Mutations at a Minibinder Interface with an HNH Domain-Containing Protein

The most distinctive residue of this site is a tyrosine: it sits on a target helix and offers an aromatic ring among mostly nonpolar neighbours. The target is an HNH domain-containing protein known from metagenomes, and the sequence shown may be only one domain of it. The binder is a minibinder of 66 residues. All structures here are computer models, and the binding outcomes are calculated from those modelled interfaces, not measured.

Target sequence: MKQSELKRRAPLKAKPQKRKSPKRDPLDDLFSEYVRRRALARVGGCERCLTKKYDTTREDGTTRPAYMQLQCSHFIGRNAHVVRWDEDNAAGLCGGCHQYLEHNPDEHQAWFLGHLGQATYDMLQARRRLGVKPDRNALGIYYKVQIALLKEGN

Starting binder sequence: MTLQEKVDRASSVEEAVRIFERAIERASPADRPGIGKEAARYLVSKKGIDDPTLPERLVRVARKAQ

Modelled complex:
């Protein structure tokens, strides 16, 4: 009558559900789609290197939209929730530019300052410092509207 | 009076939206997107807006700013 299966309690290595990422936040998905679609509308591709991105066709004949080749790259890290979904705090970048800026902090700051311009950069930093809690419901509505408008224009 | 001061004095969300729309109309084309962004930020940050017209107001200001 011993319960000697403590070692077995560890989910078998067969338990592949080690979710290390936080729960999916639908607002993150909307924000990322907006930022990447916005990059296409602005410059047709990566906002840093200007490499163009185009729709592609999958083997089953369906379209893979061009924005899927871009990544949503934050300037102020995602842990700063006040500005996590702030449209001035991110750019649509290819994977190479996204990774490069993350490994080069001085260039990351300089690029975003040049990209935003001094006034917009200063206002973003002011909003971070002010600390007003984001209204997640209103932001969800906002990014749904913005995505719809971007799709209209394309 | 600055645009922000006029908006701060607005007695309703609709009045604030009209203040933004007039500012967009008077702005150069280059300045319109920035004002449109500020109008959207106002609408998103206004606490207590449980307003079913929020999507329509966002579309109004975005199209005006185009």
């Amino acid at each position: 009558m011993k319960q000697s299966e403590l070692k077995r309690r560890a989910p078998l290595k067969a338990k592949p559900q080690k979710r290390k990422s936080p729960k999916r936040d639908p607002l993150d998905d909307l924000f990322s789609e907006y930022v990447r679609r916005r990059a296409l509308a602005r410059v047709g591709g990566c906002e840093r290197c200007l490499t163009k991105k185009y729709d592609t066709t999958r083997e089953d004949g369906t379209t893979r939209p061009a924005y899927m080749q871009l990544q949503c790259s934050h300037f102020i890290g995602r842990n700063a929730h006040v500005v996590r979904w702030d449209e001035d705090n991110a750019a649509g970048l290819c994977g190479g530019c996204h990774q490069y800026l993350e490994h080069n902090p001085d260039e990351h700051q300089a690029w975003f300052l040049g990209h935003l311009g001094q006034a917009t950069y200063d206002m973003l930093q002011a909003r971070r410092r002010l600390g007003v809690k984001p209204d997640r419901n209103a932001l969800g509505i906002y990014y749904k509207v913005q995505i719809a408008l971007l799709k209209e224009g394309n | 009076m600055t645009l922000q001061e006029k908006v701060d004095r607005a007695s309703s969300v609709e009045e604030a939206v009209r203040i933004f729309e007039r500012a967009i109309e008077r702005a150069s084309p280059a300045d319109r997107p920035g004002i449109g962004k500020e109008a959207a930020r106002y609408l998103v940050s206004k606490k207590g807006i449980d307003d079913p017209t929020l999507p329509e107001r966002l579309v109004r200001v975005a199209r005006k700013a185009q």

That tyrosine is Tyr142 of the target. In the starting design, binder residues Ala40 and Val44 on helix 3 and Leu58 on helix 4 all touch it. Val44 also meets target Ala138 and Leu139, while Leu54, Pro55 and Leu58 cover target Ile141, and Leu58 reaches Val145. Charged contacts flank this greasy patch. Binder Lys37 and Arg41 face an acidic loop of the target, Asp86, Glu87 and Asp88, and binder Arg63 pairs with target Glu152 beside Leu149. Each design below is built from the current lead, which at first is the starting design.

1. The first design carries R41Y + P55M. Arg41 forms salt bridges with target Asp86 and Asp88 and lies against Arg127, a residue of like charge; Pro55 touches target Ile141. The pair is predicted to diminish binding severely, and the current lead stays. Neither new side chain is placed reliably. Tyrosine cannot replace arginine's positive charge, a likely part of the loss, though the two mutations are not separated.

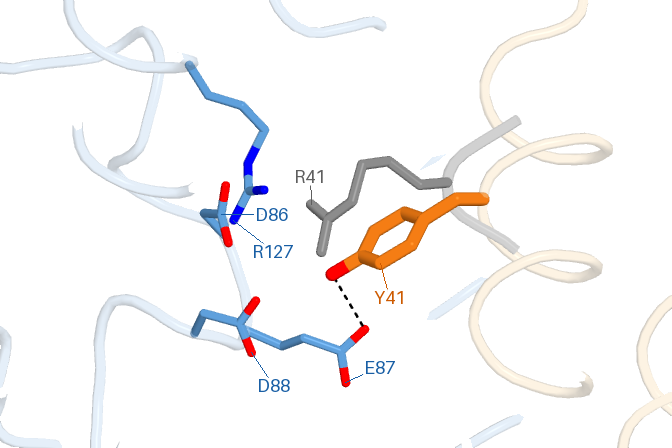
Close-up of R41Y near target residues Asp86, Glu87, Asp88 and Arg127, with the old side chain in gray, the new one in orange and the target in blue. Throughout, dashed lines are the polar contacts of just the one model drawn; the text goes by what most predictions agree on, which may be fewer bonds.

2. Next comes K37R + P55E. Lys37 rests against target Glu87 and forms a salt bridge with Asp88, and Pro55 again covers Ile141. Binding is predicted to be strongly diminished, so the current lead is unchanged. The model gives no dependable position for either replacement. Because arginine keeps the positive charge of lysine, charge loss at position 37 cannot be the explanation, and the contacts supply no other.

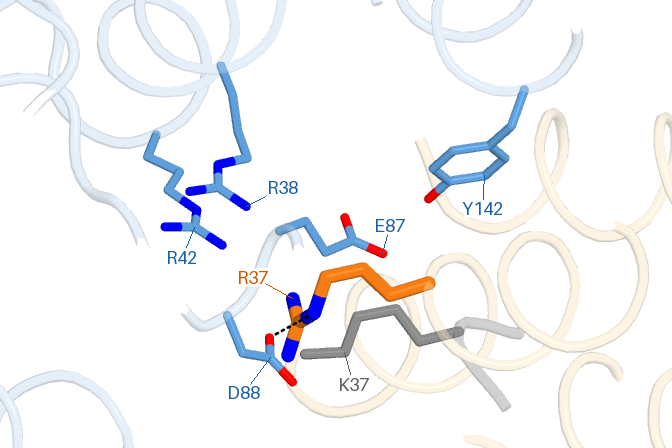
Close-up of K37R with target residues Glu87, Asp88, Arg38, Arg42 and Tyr142.

3. K37N + L54Y changes the same lysine together with Leu54, which sits against target Ala138 and Ile141. This design, too, is predicted to diminish binding by a wide margin, and it is not carried forward. The new contacts are uncertain. Asparagine is neutral and cannot keep the salt bridge to Asp88, which may contribute, but the effect of the larger, more polar tyrosine cannot be told apart from it.

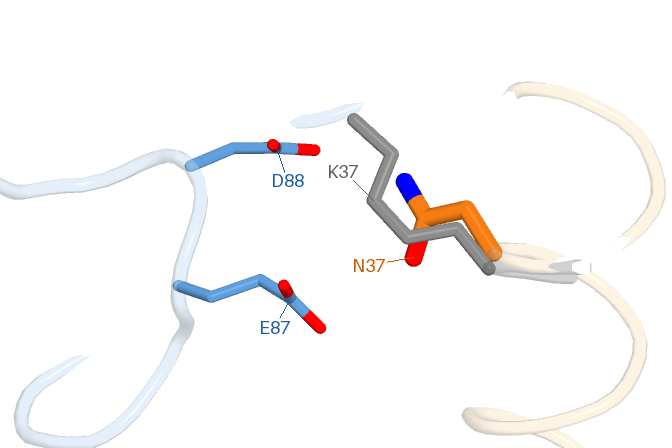
Close-up of K37N, laid onto the earlier design's pose, with target residues Glu87 and Asp88.

4. P55E is now made alone, replacing the proline that touches target Ile141 with an acidic residue. On its own, the mutation is predicted to diminish binding greatly, and the current lead holds. This isolates the effect of glutamate at position 55 in the starting design. Its side chain has no trustworthy placement, however, so the contacts do not explain the size of the drop.

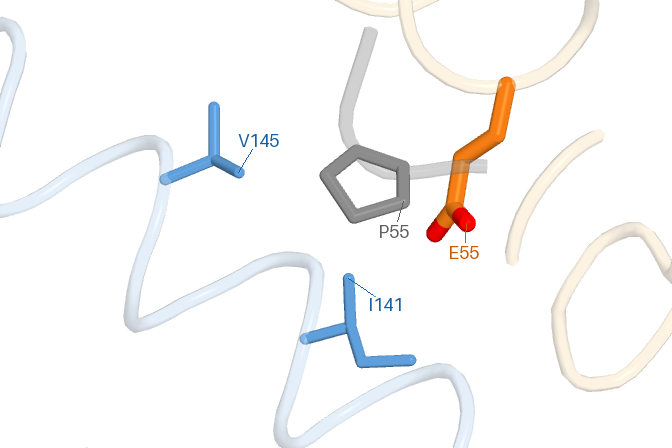
Close-up of P55E, laid onto the earlier design's pose, with target residues Ile141 and Val145.

5. Three positions change in R41I + L58W + R63Y. Arg41 bridges Asp86 and Asp88, Leu58 fills in against Ile141, Tyr142 and Val145, and Arg63 lies on Leu149 while pairing with Glu152. A large loss of binding is predicted, leaving the current lead in place. No replacement settles into a reliable position. Both arginines give way to uncharged residues facing target acids, a plausible cause, although the bulky tryptophan may matter as well.

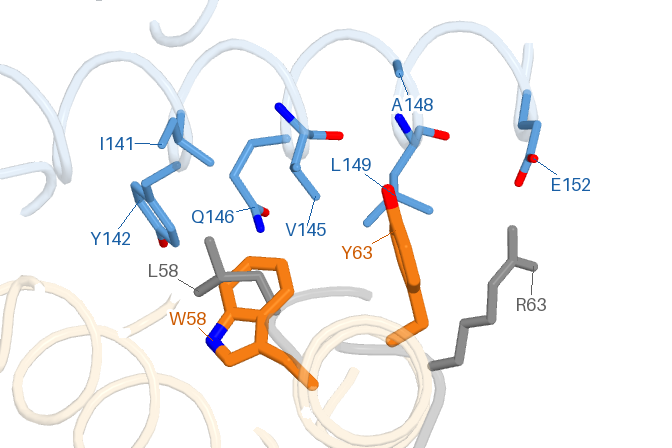
Close-up of L58W and R63Y, laid onto the earlier design's pose, with target residues Ile141, Tyr142, Val145, Leu149 and Glu152 among those drawn.

6. A40L + R41N + L54P alters a small residue touching target Tyr142, the arginine paired with Asp86 and Asp88, and the leucine on Ala138 and Ile141. The combination is predicted to diminish binding heavily and is set aside. Its new contacts cannot be read with confidence. One likely factor is proline at position 54, since proline tends to disrupt helices, but the three mutations remain entangled.

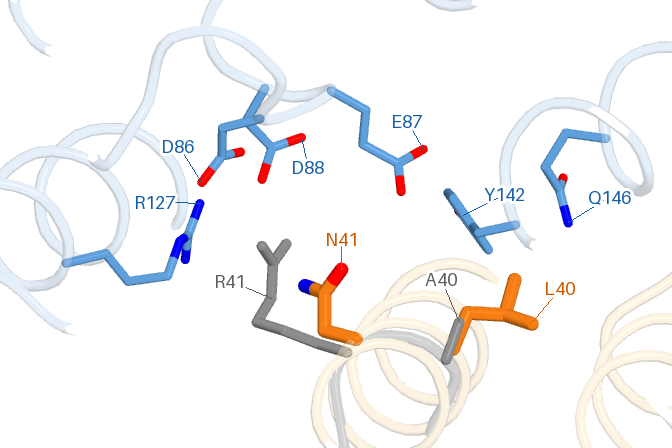
Close-up of R41N and A40L, laid onto the earlier design's pose, with target residues Asp86, Asp88, Arg127 and Tyr142 among those drawn.

7. With R41L + P55I + L58I, the arginine facing Asp86 and Asp88 becomes greasy, while Pro55 and Leu58, both on Ile141, become isoleucines. Binding is again predicted to fall far below that of the current lead, which remains. The modelled placements are unreliable. Two of the changes stay nonpolar, so the loss of positive charge at position 41 is a reasonable suspect, though not an isolated one.

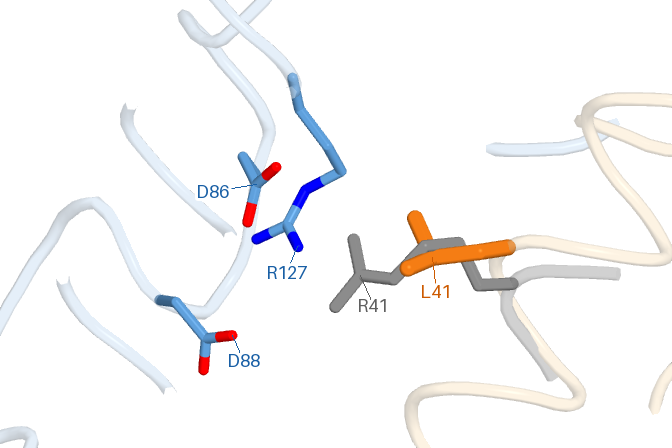
Close-up of R41L, laid onto the earlier design's pose, with target residues Asp86, Asp88 and Arg127.

8. V44E + L58V works on the nonpolar patch. Val44 contacts target Ala138, Leu139 and Tyr142; Leu58 contacts Ile141, Tyr142 and Val145. The outcome is a steep predicted decrease in binding, and the current lead persists. Neither new residue has a firm pose. A charged glutamate probably suits the greasy surroundings of position 44 poorly, while the shorter valine at 58 could add to the loss.

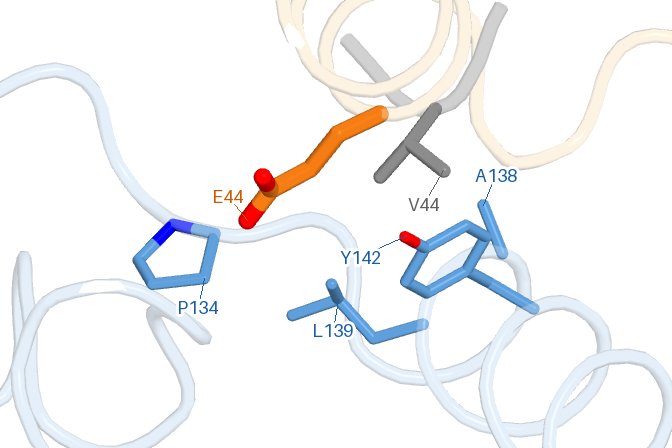
Close-up of V44E, laid onto the earlier design's pose, with target residues Pro134, Ala138, Leu139 and Tyr142.

9. R41Y + V44I pairs the loss of the arginine that bridges Asp86 and Asp88 with a slightly larger nonpolar residue at 44. It is predicted to diminish binding markedly, so nothing is carried forward. Here the contacts are readable: Ile44 keeps Ala138, Leu139 and Tyr142, whereas Tyr41 keeps only Arg127. The missing salt bridges are therefore the likelier reason, though this design does not prove it.

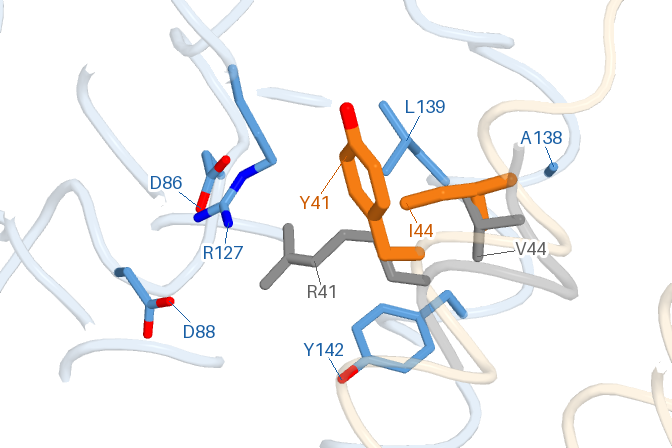
Close-up of V44I and R41Y with target residues Asp86, Asp88, Arg127, Ala138, Leu139 and Tyr142.

10. K47F is a single mutation in a binder loop, at a lysine with no lasting contact to the target. Even so, it is predicted to diminish binding drastically, and the current lead stays as it is. Phe47 has no dependable placement either. The interface contacts do not explain why this position is so sensitive.

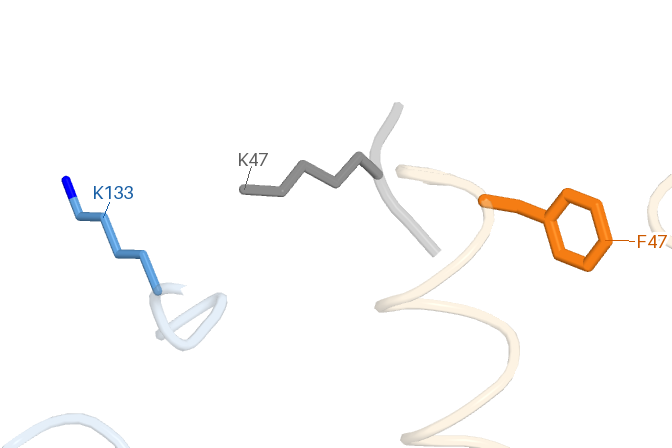
Close-up of K47F, laid onto the earlier design's pose, with target residue Lys133.

11. A40G + S45A trims two helix 3 residues. Ala40 sits against target Tyr142, while Ser45 has no steady partner on the target. The pair is predicted to boost binding, and it becomes the current lead. Gly40 now only grazes Tyr142, Ala45 still makes no steady contact, and Lys37 gains a closer contact with Asp88. Less bulk beside Tyr142 may help, but the two mutations are not tested separately.

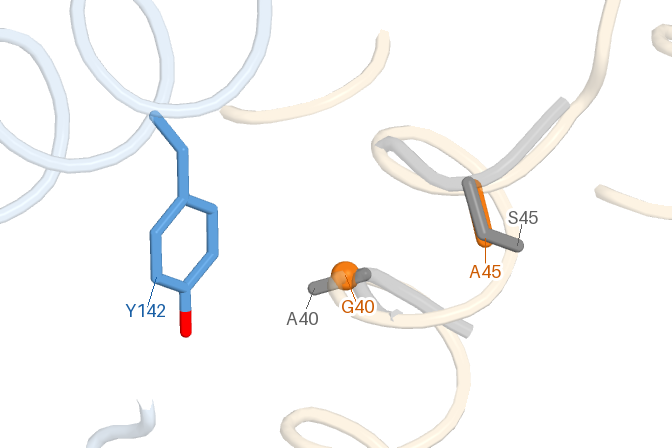
Close-up of A40G and S45A with target residue Tyr142.

12. I24L, on helix 2, exchanges one nonpolar residue for another of the same size, at a place without steady target contact. Relative to the new lead, the mutation is predicted to diminish binding very strongly, and it is dropped. The model shows no reliable contact for Leu24, and nothing at the interface accounts for the result.

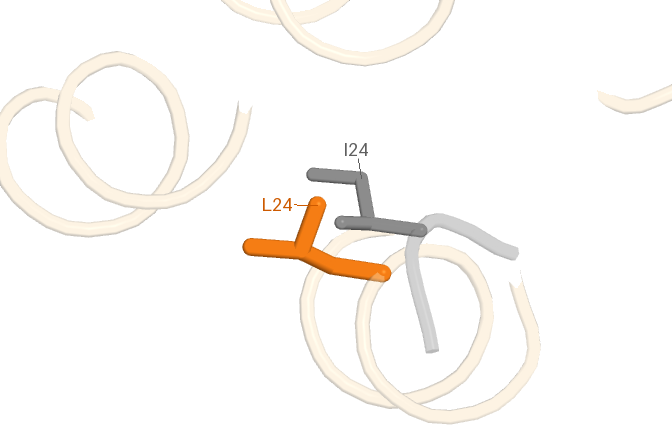
Close-up of I24L, laid onto the earlier design's pose, with no target residue close enough to be drawn.

13. R41L + L54F + V59A touches three contact positions: Arg41 with its bridges to Asp86 and Asp88, Leu54 on Ala138 and Ile141, and Val59 on Val145. Much weaker binding is predicted, and the current lead is kept. The replacements lack well-defined poses. Losing the positive charge opposite the acidic loop is again a likely contributor, but the changes at 54 and 59 cannot be excluded.

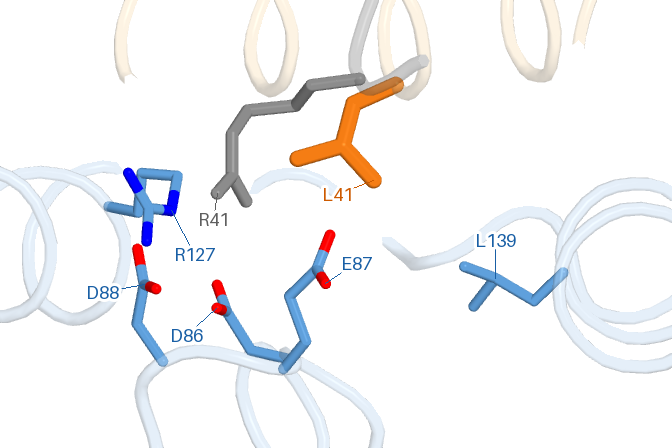
Close-up of R41L with target residues Asp86, Glu87, Asp88, Arg127 and Leu139.

14. In K37R + L58M + R63A, the starting contacts are Lys37 with Glu87 and Asp88, Leu58 with Ile141, Tyr142 and Val145, and Arg63 with Leu149 and Glu152. The design is predicted to diminish binding profoundly, and the lead does not change. No new contact is certain. Alanine at 63 cannot form the salt bridge to Glu152, which may be part of the cause.

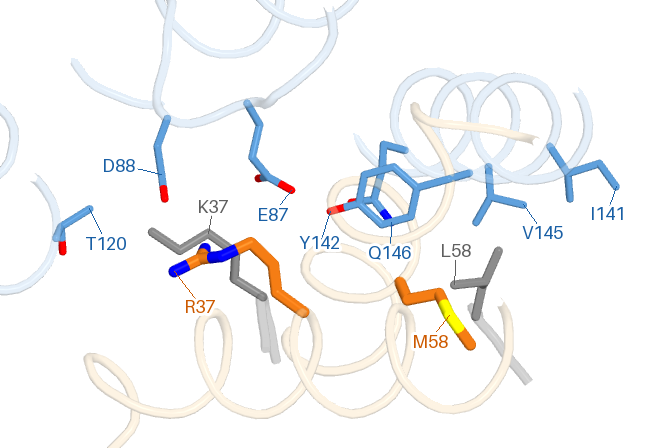
Close-up of L58M and K37R, laid onto the earlier design's pose, with target residues Glu87, Asp88, Ile141, Tyr142 and Val145 among those drawn.

15. G34F puts an aromatic ring on helix 3 where glycine has no steady target contact. Alone, this mutation is predicted to boost binding, and it joins the current lead. Phe34 reaches target Met123, while Lys37 loses its close contact with Asp88. The new nonpolar contact with Met123 is a plausible source of the gain.

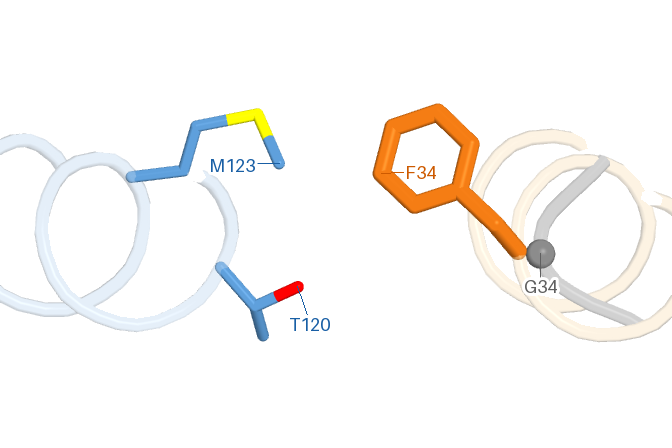
Close-up of G34F with target residues Thr120 and Met123.

16. R26Q + P52E + P55E changes two residues without steady target contact, Arg26 and Pro52, along with Pro55 on Ile141. Together they are predicted to boost binding, and the design becomes the current lead. Gln26 and Glu52 still make no steady contact, and Glu55 stays against Ile141. Lys37 regains its contact with Asp88, while Phe34 loses Met123. The contacts do not show which mutation brings the gain.

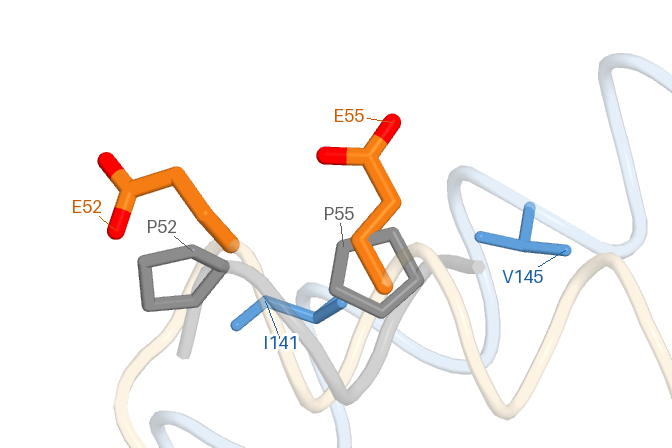
Close-up of P55E and P52E with target residues Ile141 and Val145.

This last design is the overall best. It combines R26Q, G34F, A40G, S45A, P52E and P55E, and its predicted binding is far stronger than that of the starting design.

Final binder sequence: MTLQEKVDRASSVEEAVRIFERAIEQASPADRPFIGKEAGRYLVAKKGIDDETLEERLVRVARKAQ

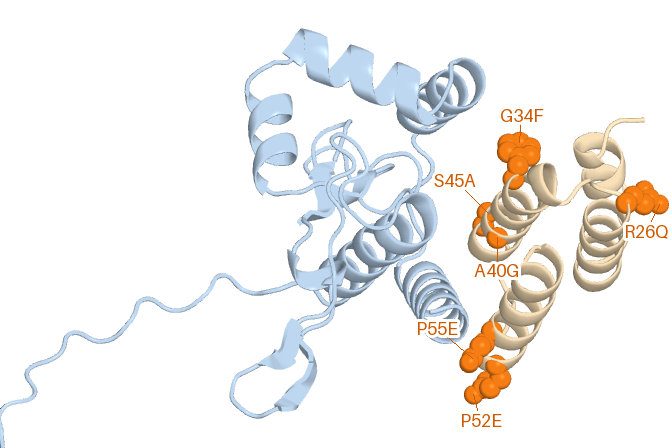
The whole final complex, with the target in pale blue, the binder in pale orange and the side chains that differ from the start as orange spheres.

The predictions favor a binder that answers two features of this target. Opposite the acidic loop, positions 37 and 41 carry positive charge: Lys37 pairs with Asp88, and Arg41 with Asp86 and Asp88. Every design that replaces Arg41 is predicted to be much worse, though always alongside other mutations. Lysine is also the safer choice at 37, since designs with arginine or asparagine there fare badly, again in combination. Arg63 plays a similar part beside Glu152.

Against Ala138, Leu139, Ile141, Tyr142 and Val145, the predictions favor nonpolar side chains at 44, 54, 58 and 59. Val44 and Leu58 are best kept, and glutamate at 44 looks risky. Position 40 appears to want a small residue, and position 34 accepts phenylalanine, even though its contact with Met123 does not last into the final design. Asp51, never varied, forms a hydrogen bond with target Asn137 in the final model.

Position 55 calls for caution: glutamate alone is harmful in the starting design, yet belongs to the final one, so its effect seems to depend on its surroundings. Finally, K47F and I24L are best avoided, a reminder that residues without steady target contact can still matter.